User: One aspartate on a helix of my target, the His-Xaa-Ser system protein HxsD from Mucilaginibacter sp. OK283, touches four residues of my starting nanobody. What surrounds it?
Target: MNKEEKIYELSGIVLRYLTKKITENLRRLYMDVDFQENNIILTAYFETEPSCIELDLLDDIVTNSMVAIADFSVEARVKLFEDFRYDEKHDDLIFAFFDETEYDYDL
Nanobody: QVQLVETGGGLVQAGGSLRLSCAASGSISDIYAMGWFRQAPGKEREFVATILWKTGRTYYADSVKGRFTISRDNGKNMVYLQMHSLKPEDTAIYYCAAGEYLSPLTERNAAYWGQGTQVTVSS

A model of the two together, with the target as the first chain:
């Protein structure tokens, strides 16, 4: 399985654990895979500083994904969406709240 | 930058107890995990415990589970490691560590380290 296929497989596993873990404050969730260290970083962008409950929900995604992905460690990084740059490179976008400013009406 | 200072190490008899303290100072708003590692002579540094700084969730190495308790003092930027039922194999330099990820600490993801405090458990 090449790296791209593995990233797709891992994304699909993480996605399963978003159920009941998303609030309106979560704007984006990215995944990045370090194949040398077998480590997955989930980067969560929140509109405002996440509450304790929101941090617990994110940790649930991390913990449940780590159990399901036996060969990889899983970590989360918390950021504010005001710091997000649209030219950032990530292996996959797991979740994004709809953003009309990005919508292509001419497609 | 974050500075971490450990205190509370010392000599104790087997079966005894110690409490280690770690004071954090500096730009701590980006810290999501704090915890402890230890290094015995001639061995690699190993994970002991993590507390997720903002939620209070805790994680322990199997070798210390049930004997050690990590905790945080709300409002003081302090993390503690309460050690009970100490064994000679717990003898090590204990390091406080802090990380910017919402996850248990690892050698890789810990961004800040203290200088260490010696714990010696005599038989």
């Amino acid at each position: 399985m090449n790296k791209e296929e593995k990233i797709y497989e891992l994304s699909g596993i993480v996605l399963r654990y978003l159920t009941k873990k998303i609030t309106e404050n979560l704007r984006r969730l990215y995944m990045d895979v370090d194949f040398q260290e077998n480590n997955i970083i989930l980067t969560a962008y929140f509109e405002t500083e996440p509450s304790c409950i929101e941090l617990d929900l994110l940790d649930d995604i991390v913990t449940n994904s780590m159990v399901a992905i036996a060969d990889f460690s899983v970590e989360a990084r918390v950021k504010l969406f005001e710091d997000f740059r649209y030219d950032e490179k990530h292996d996959d976008l797991i979740f994004a709240f709809f953003d009309e400013t990005e919508y292509d009406y001419d497609l | 930058q974050v500075q971490l200072v450990e205190t509370g190490g010392g000599l104790v008899q087997a079966g005894g107890s110690l409490r280690l303290s770690c004071a954090a100072s500096g730009s701590i708003s980006d810290i999501y995990a704090m915890g402890w590692f230890r290094q015995a002579p001639g061995k690699e540094r190993e994970f002991v415990a993590t507390i997720l700084w903002k939620t209070g969730r805790t994680y322990y190495a199997d070798s210390v589970k049930g004997r050690f308790t990590i905790s945080r003092d709300n409002g003081k930027n302090m993390v503690y490691l309460q050690m009970h039922s100490l064994k000679p194999e717990d003898t090590a330099i204990y390091y406080c560590a802090a990380g910017e990820y919402l996850s248990p600490l690892t050698e890789r993801n810990a961004a800040y380290w203290g200088q260490g405090t010696q714990v010696t458990v005599s038989s």

Expert: Numbering each chain sequentially, that is the target's D59, on an acidic helix with D56 and D60. The binder's CDR2 lies against this helix, while CDR3 also reaches a strand carrying the target's E75, A76 and R77. All structures and binding effects here are predicted, and none is measured.

User: What does T55S in the binder's CDR2 do?

Expert: It comes out behind in the prediction and is not kept. Threonine rests against the target's C52, L55 and D56, whereas serine yields no reliable pose. The missing methyl group probably helps fill that space.

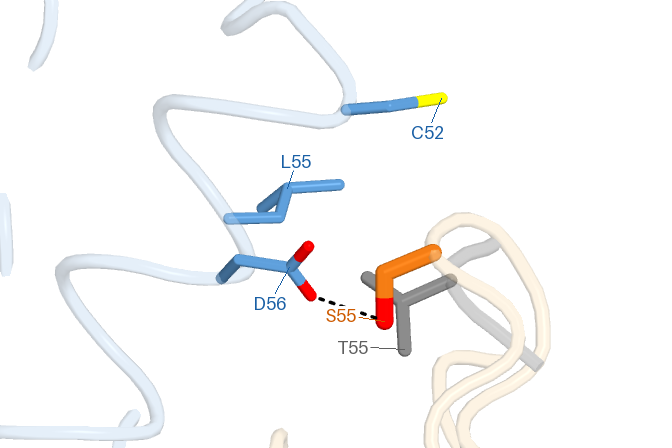
T55S beside target C52, L55 and D56, with the old side chain gray, the new orange and target residues blue. Dashes in these pictures mark polar contacts in a single prediction; the discussion ignores those that don't recur across predictions.

User: And L52Y, in the same loop?

Expert: That design is a much poorer predicted binder. Leucine lies against the target's D59, and with tyrosine the placement becomes uncertain. A rigid ring may fit badly there.

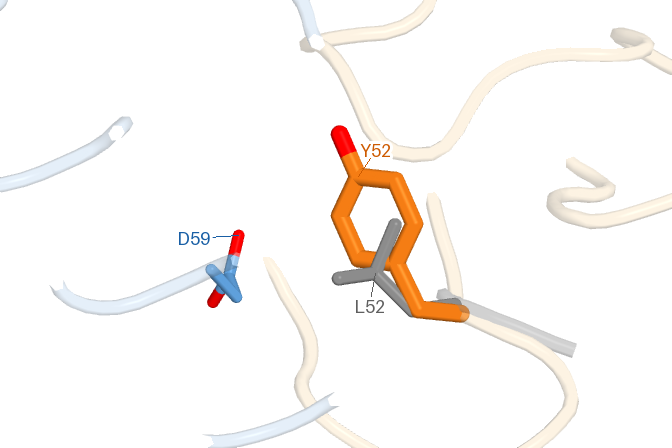
L52Y laid onto the earlier design's pose, near target D59.

User: What about Y32S in CDR1?

Expert: The predicted effect is strongly negative. Tyrosine covers the target's hydrophobic L55 and V78, which serine is probably too small to do. No dependable pose emerges.

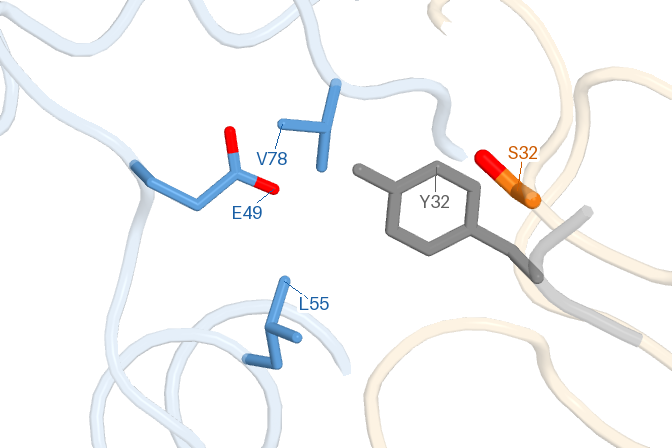
Y32S with target E49, L55 and V78.

User: How does I28L, also in CDR1, fare?

Expert: It comes out ahead in the prediction and becomes the template, the design that further changes build on. Neither side chain touches the target consistently, so contacts don't explain the gain.

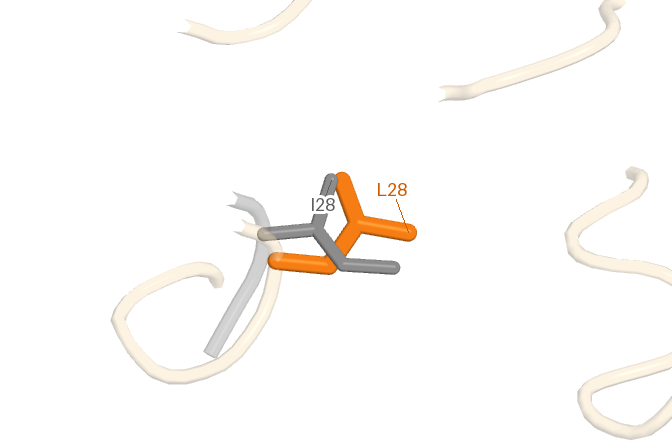
I28L, with no target residue close enough to draw.

User: And P104M in CDR3?

Expert: This is a better predicted binder, so M104 joins L28 in the template. Again, neither residue makes lasting contact. Removing proline's backbone constraint might let the loop settle differently, but that is conjecture.

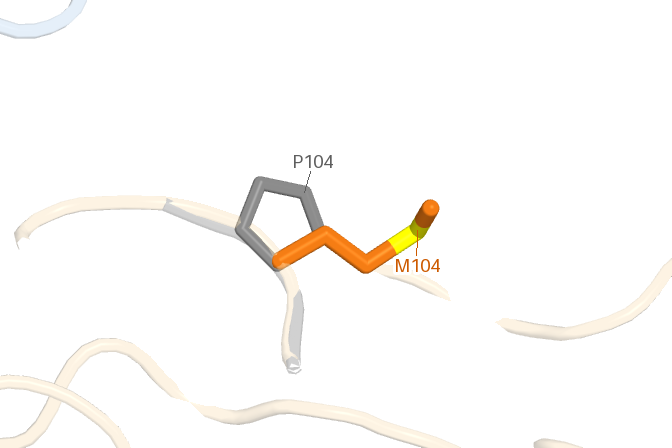
P104M, with no target residue near enough to show.

User: What if S103R and N109V are made together in CDR3?

Expert: The pair is inferior by the score. Arginine leaves serine's spot against the target's E75 to form a salt bridge with D59, touch V62 and hydrogen-bond to T63. The binder's Y32 also gains a hydrogen bond to target E49. Valine still touches E75 but cannot keep asparagine's hydrogen bond. That loss may outweigh the gains, though this design cannot separate the two changes.

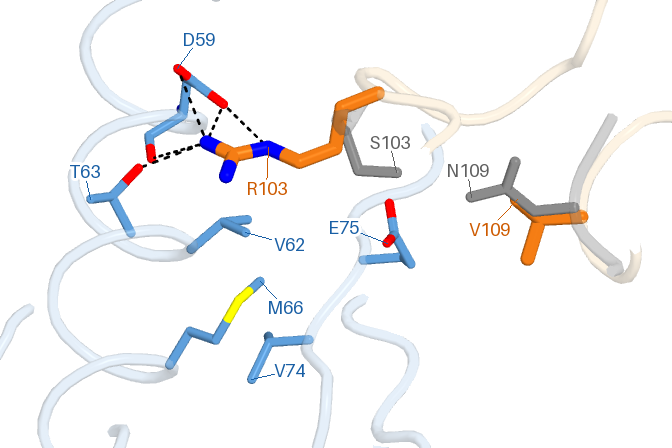
S103R and N109V among target D59, V62, T63, M66, V74 and E75.

User: What about S103N alone?

Expert: It falls far behind in the prediction. Serine sits against the target's E75, while asparagine leaves the complex without a trustworthy pose. Size alone is an incomplete explanation, since the longer arginine finds a place.

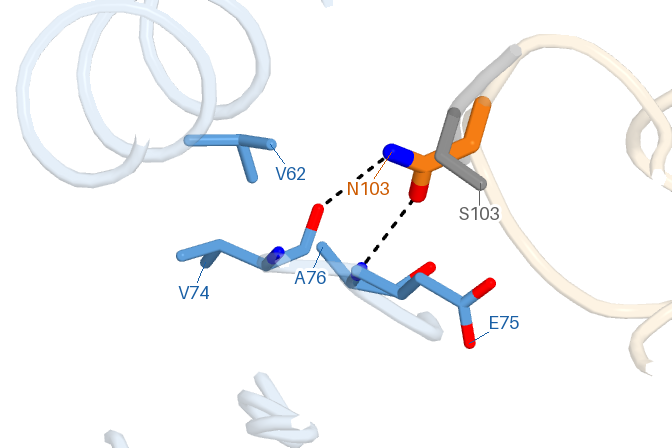
S103N near target V62, V74, E75 and A76.

User: And R57Y in CDR2 with S103D?

Expert: The predicted effect is sharply negative, and the pose is unresolved. The binder's R57 forms salt bridges with the target's D56, D59 and D60, which neutral tyrosine cannot do. Aspartate at 103 also brings negative charge to a position beside target E75. Either could be responsible.

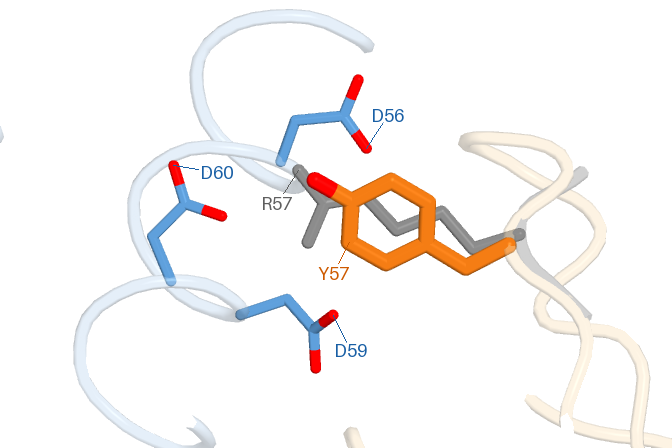
R57Y laid onto the earlier design's pose, by target D56, D59 and D60.

User: How do L52H and T55M do together?

Expert: They make a far poorer predicted binder. Histidine loses leucine's steady contact with the target's D59, and methionine touches L55 and D59 instead of C52, L55 and D56. The binder's K54 comes off target L55, and its R57 loses the salt bridge to D60 and its close fit against D56. CDR2 seems to be displaced, despite a new salt bridge from binder D30 to target K79.

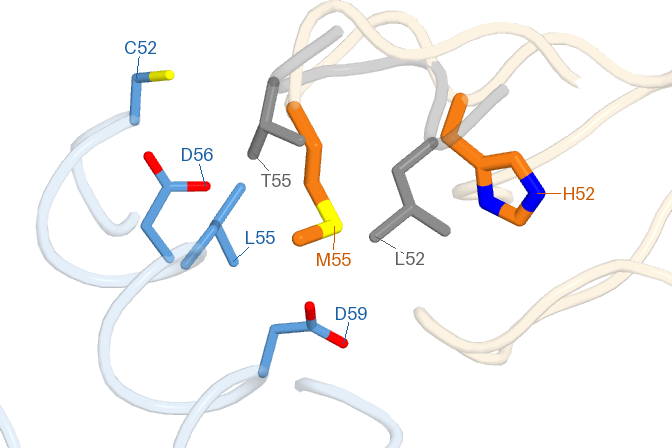
T55M and L52H with target C52, L55, D56 and D59.

User: What about L52R with Y101R in CDR3?

Expert: The prediction is about level, so the template stays. R52 keeps the contact with the target's D59 and adds a salt bridge. R101 pairs with target E75, but gives up tyrosine's contacts with I41 and A76 and sits near the like-charged R77.

Elsewhere, binder R57 gains a hydrogen bond to the backbone of target D56, while binder K54, Y59 and L102 lose links to target E49, D59 and L55 respectively. Gains and losses may cancel.

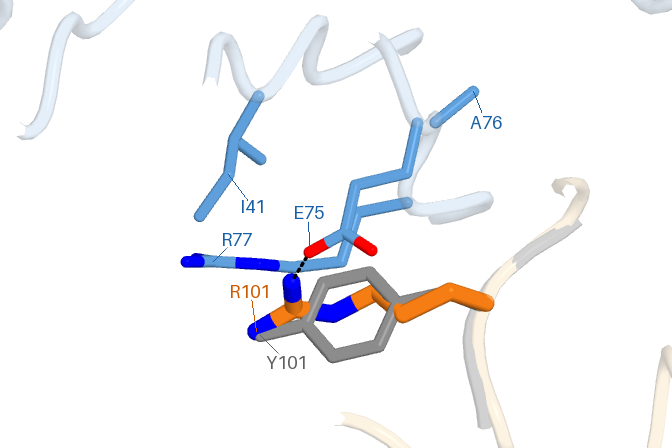
Y101R against target I41, E75, A76 and R77.

User: And R108I in CDR3?

Expert: That design is inferior by the score. Arginine lies along the target's E37 and N39, hydrogen-bonds to N39 and forms a salt bridge with E75. Isoleucine only grazes E37. The binder's N109 gains contact with E75, apparently too little to replace a long, charged side chain.

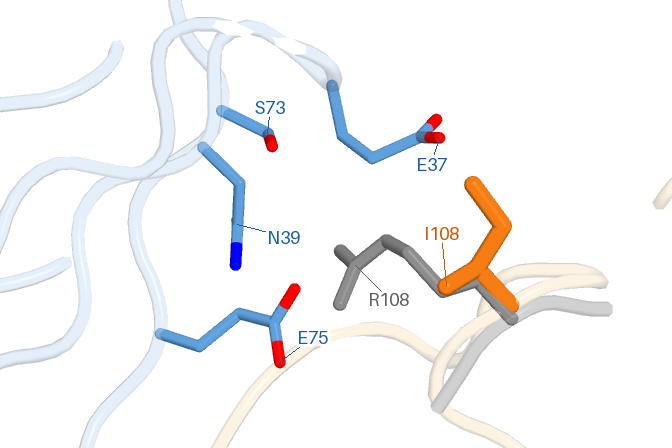
R108I with target E37, N39, S73 and E75.

User: What happens with Y101F and S103G?

Expert: The design comes out far ahead in the prediction, and both changes enter the template. Phenylalanine keeps tyrosine's contacts with the target's I41, E75, A76 and R77, so the hydroxyl looks dispensable. Glycine gives up serine's contact with E75 and just brushes D59.

CDR2 gains hydrogen bonds from binder T55 to target D56, from R57 to the D56 backbone, and from Y59 to target T63. The nanobody may seat more closely, but neither change can be credited alone.

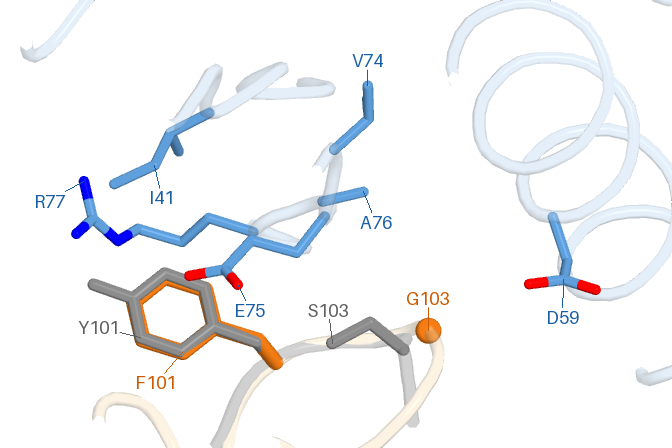
Y101F and S103G amid target I41, D59, V74, E75, A76 and R77.

User: What does L102A, between them, do?

Expert: Its predicted effect is heavily negative. Leucine nestles between helix and strand against the target's L55, L58, D59 and A76, and its backbone hydrogen-bonds to that of A76. Alanine gives no credible pose, probably because it leaves this hollow unfilled.

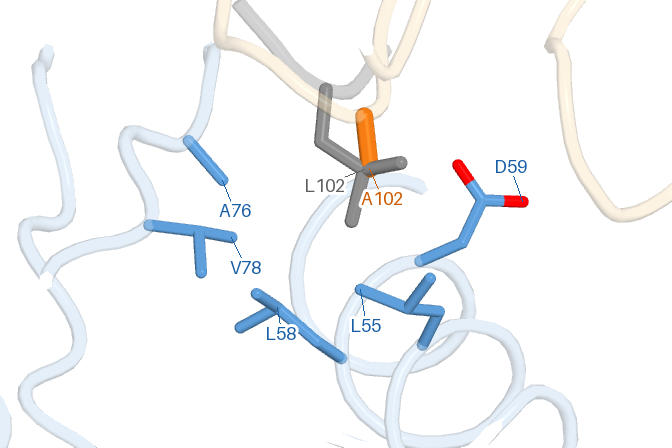
L102A with target L55, L58, D59, A76 and V78.

User: And N109L?

Expert: It is a poorer predicted binder. Leucine still touches the target's E75 but cannot donate asparagine's hydrogen bond, which suggests this carboxylate prefers a polar partner.

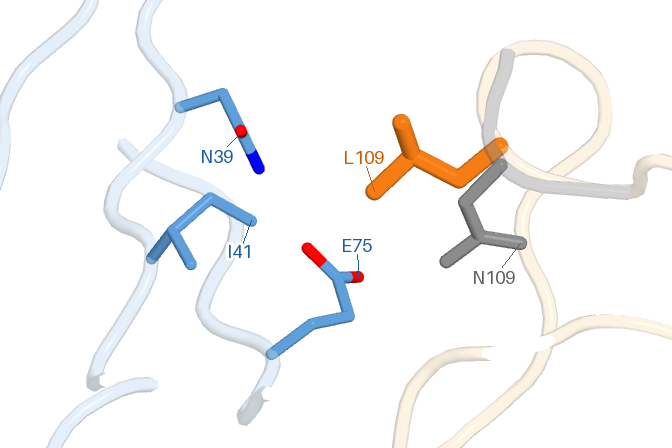
N109L near target N39, I41 and E75.

User: How about F101E?

Expert: It comes out behind the template in the prediction. Glutamate forms a salt bridge with the target's R77 and still touches A76, but loses I41 and sits against the negative E75. With opposite charges so close together, either charge here meets some repulsion, which a neutral ring avoids.

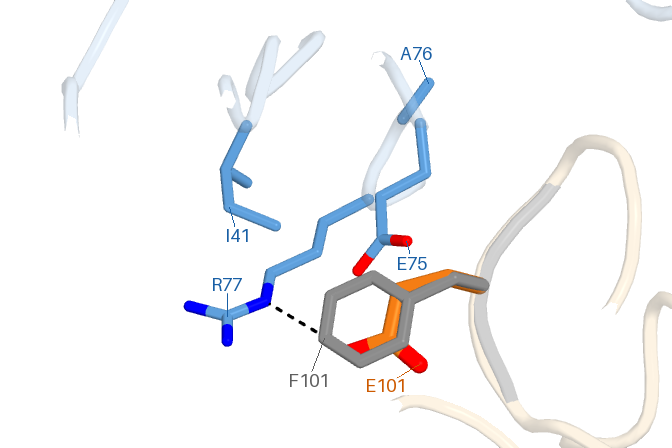
F101E against target I41, E75, A76 and R77.

User: What about L52F?

Expert: It is far inferior by the score. Phenylalanine touches the target's D59 as leucine does, but binder F101 loses target I41 and A76, and binder R57 loses its bond to the D56 backbone. Every design with a ring at 52 fares badly, while the one with flexible arginine holds level, so shape may matter more than length.

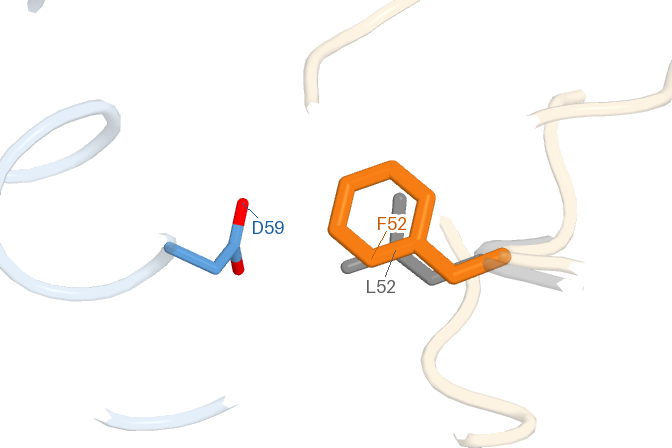
L52F beside target D59.

User: And N109H?

Expert: The predicted effect is negative. Histidine keeps both the contact and the hydrogen bond with the target's E75 and also reaches I41, but the binder's R108 loses its hold on target N39. The ring may disturb its neighbour, so a hydrogen bond alone seems insufficient.

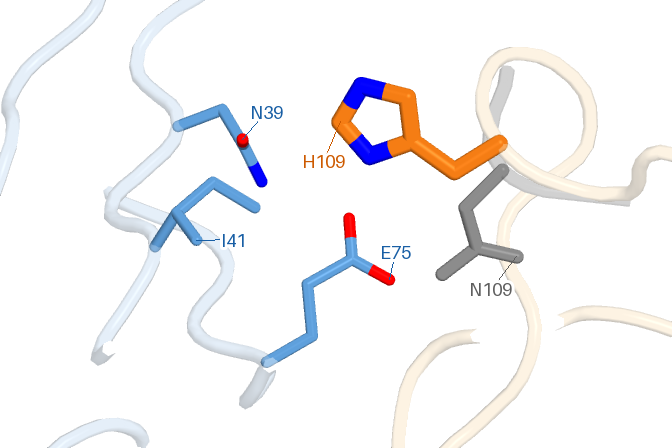
N109H with target N39, I41 and E75.

User: What does L102F do?

Expert: It makes a much poorer predicted binder, with no settled pose. Leucine's hollow among the target's L55, L58, D59 and A76 may be too tight for a ring. Alanine also fares badly, suggesting a narrow preference for size and shape.

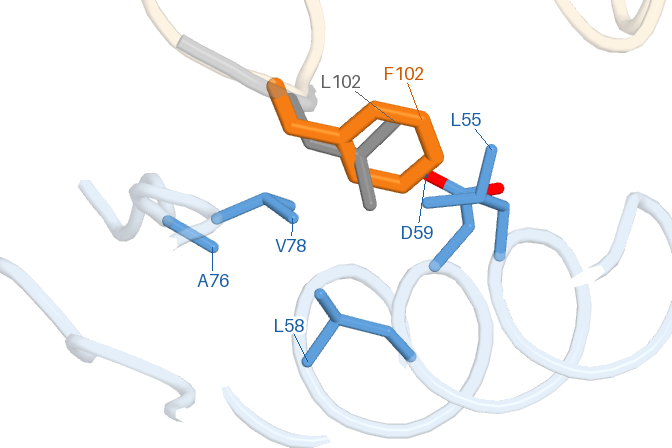
L102F among target L55, L58, D59, A76 and V78.

User: And Y59W in the binder's CDR2?

Expert: It lands far behind in the prediction. Tyrosine hydrogen-bonds to the target's D59 and T63, while tryptophan, bulkier and lacking the hydroxyl, only skims them. Binder R57 picks up T63 but loses its bond to the D56 backbone, and binder T55 loses target C52 and its hydrogen bond to D56.

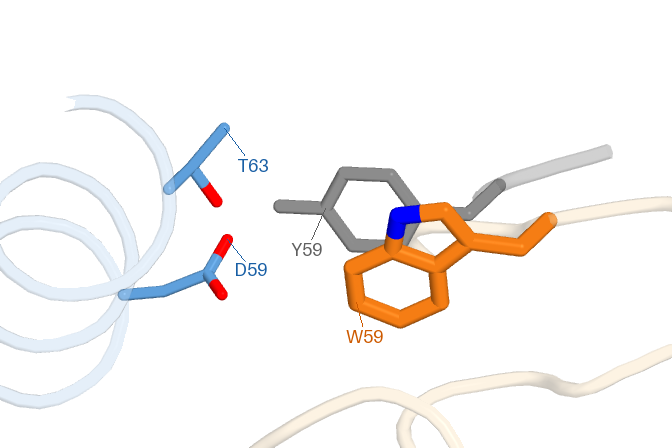
Y59W near target D59 and T63.

User: Which design is best overall, and what does this target want?

Expert: The best carries I28L, Y101F, S103G and P104M. It is a far better predicted binder than the start, with a confidently modelled interface.
Final sequence: QVQLVETGGGLVQAGGSLRLSCAASGSLSDIYAMGWFRQAPGKEREFVATILWKTGRTYYADSVKGRFTISRDNGKNMVYLQMHSLKPEDTAIYYCAAGEFLGMLTERNAAYWGQGTQVTVSS

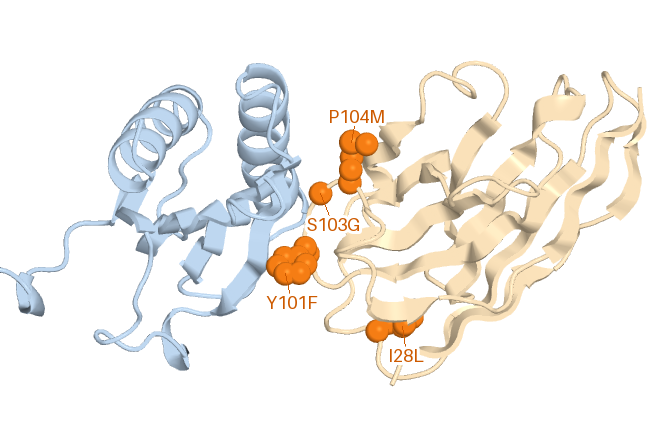
The whole final complex, target pale blue and binder pale orange, with side chains that differ from the start as orange spheres.

Expert: The predictions favor snug hydrophobic contacts bordered by polar partners for the target's acids. On the binder, that means leucine at 102 between helix and strand, tyrosine at 32 over target L55 and V78, and a neutral ring at 101, best as phenylalanine paired with glycine at 103.

Facing the acidic helix, they favor the binder's L52, T55, positively charged R57 and hydroxyl-bearing Y59. Around the target's E75, they favor the binder's long, charged R108 and compact, polar N109. Binder L28 and M104 help without steady contact.

They argue against rings at binder position 52, shrinking 32, 55 or 102, enlarging 59 or 102, glutamate at 101, asparagine at 103, and hydrophobic replacements at 108 or 109. A new salt bridge is no assurance of a predicted gain when existing contacts are lost with it.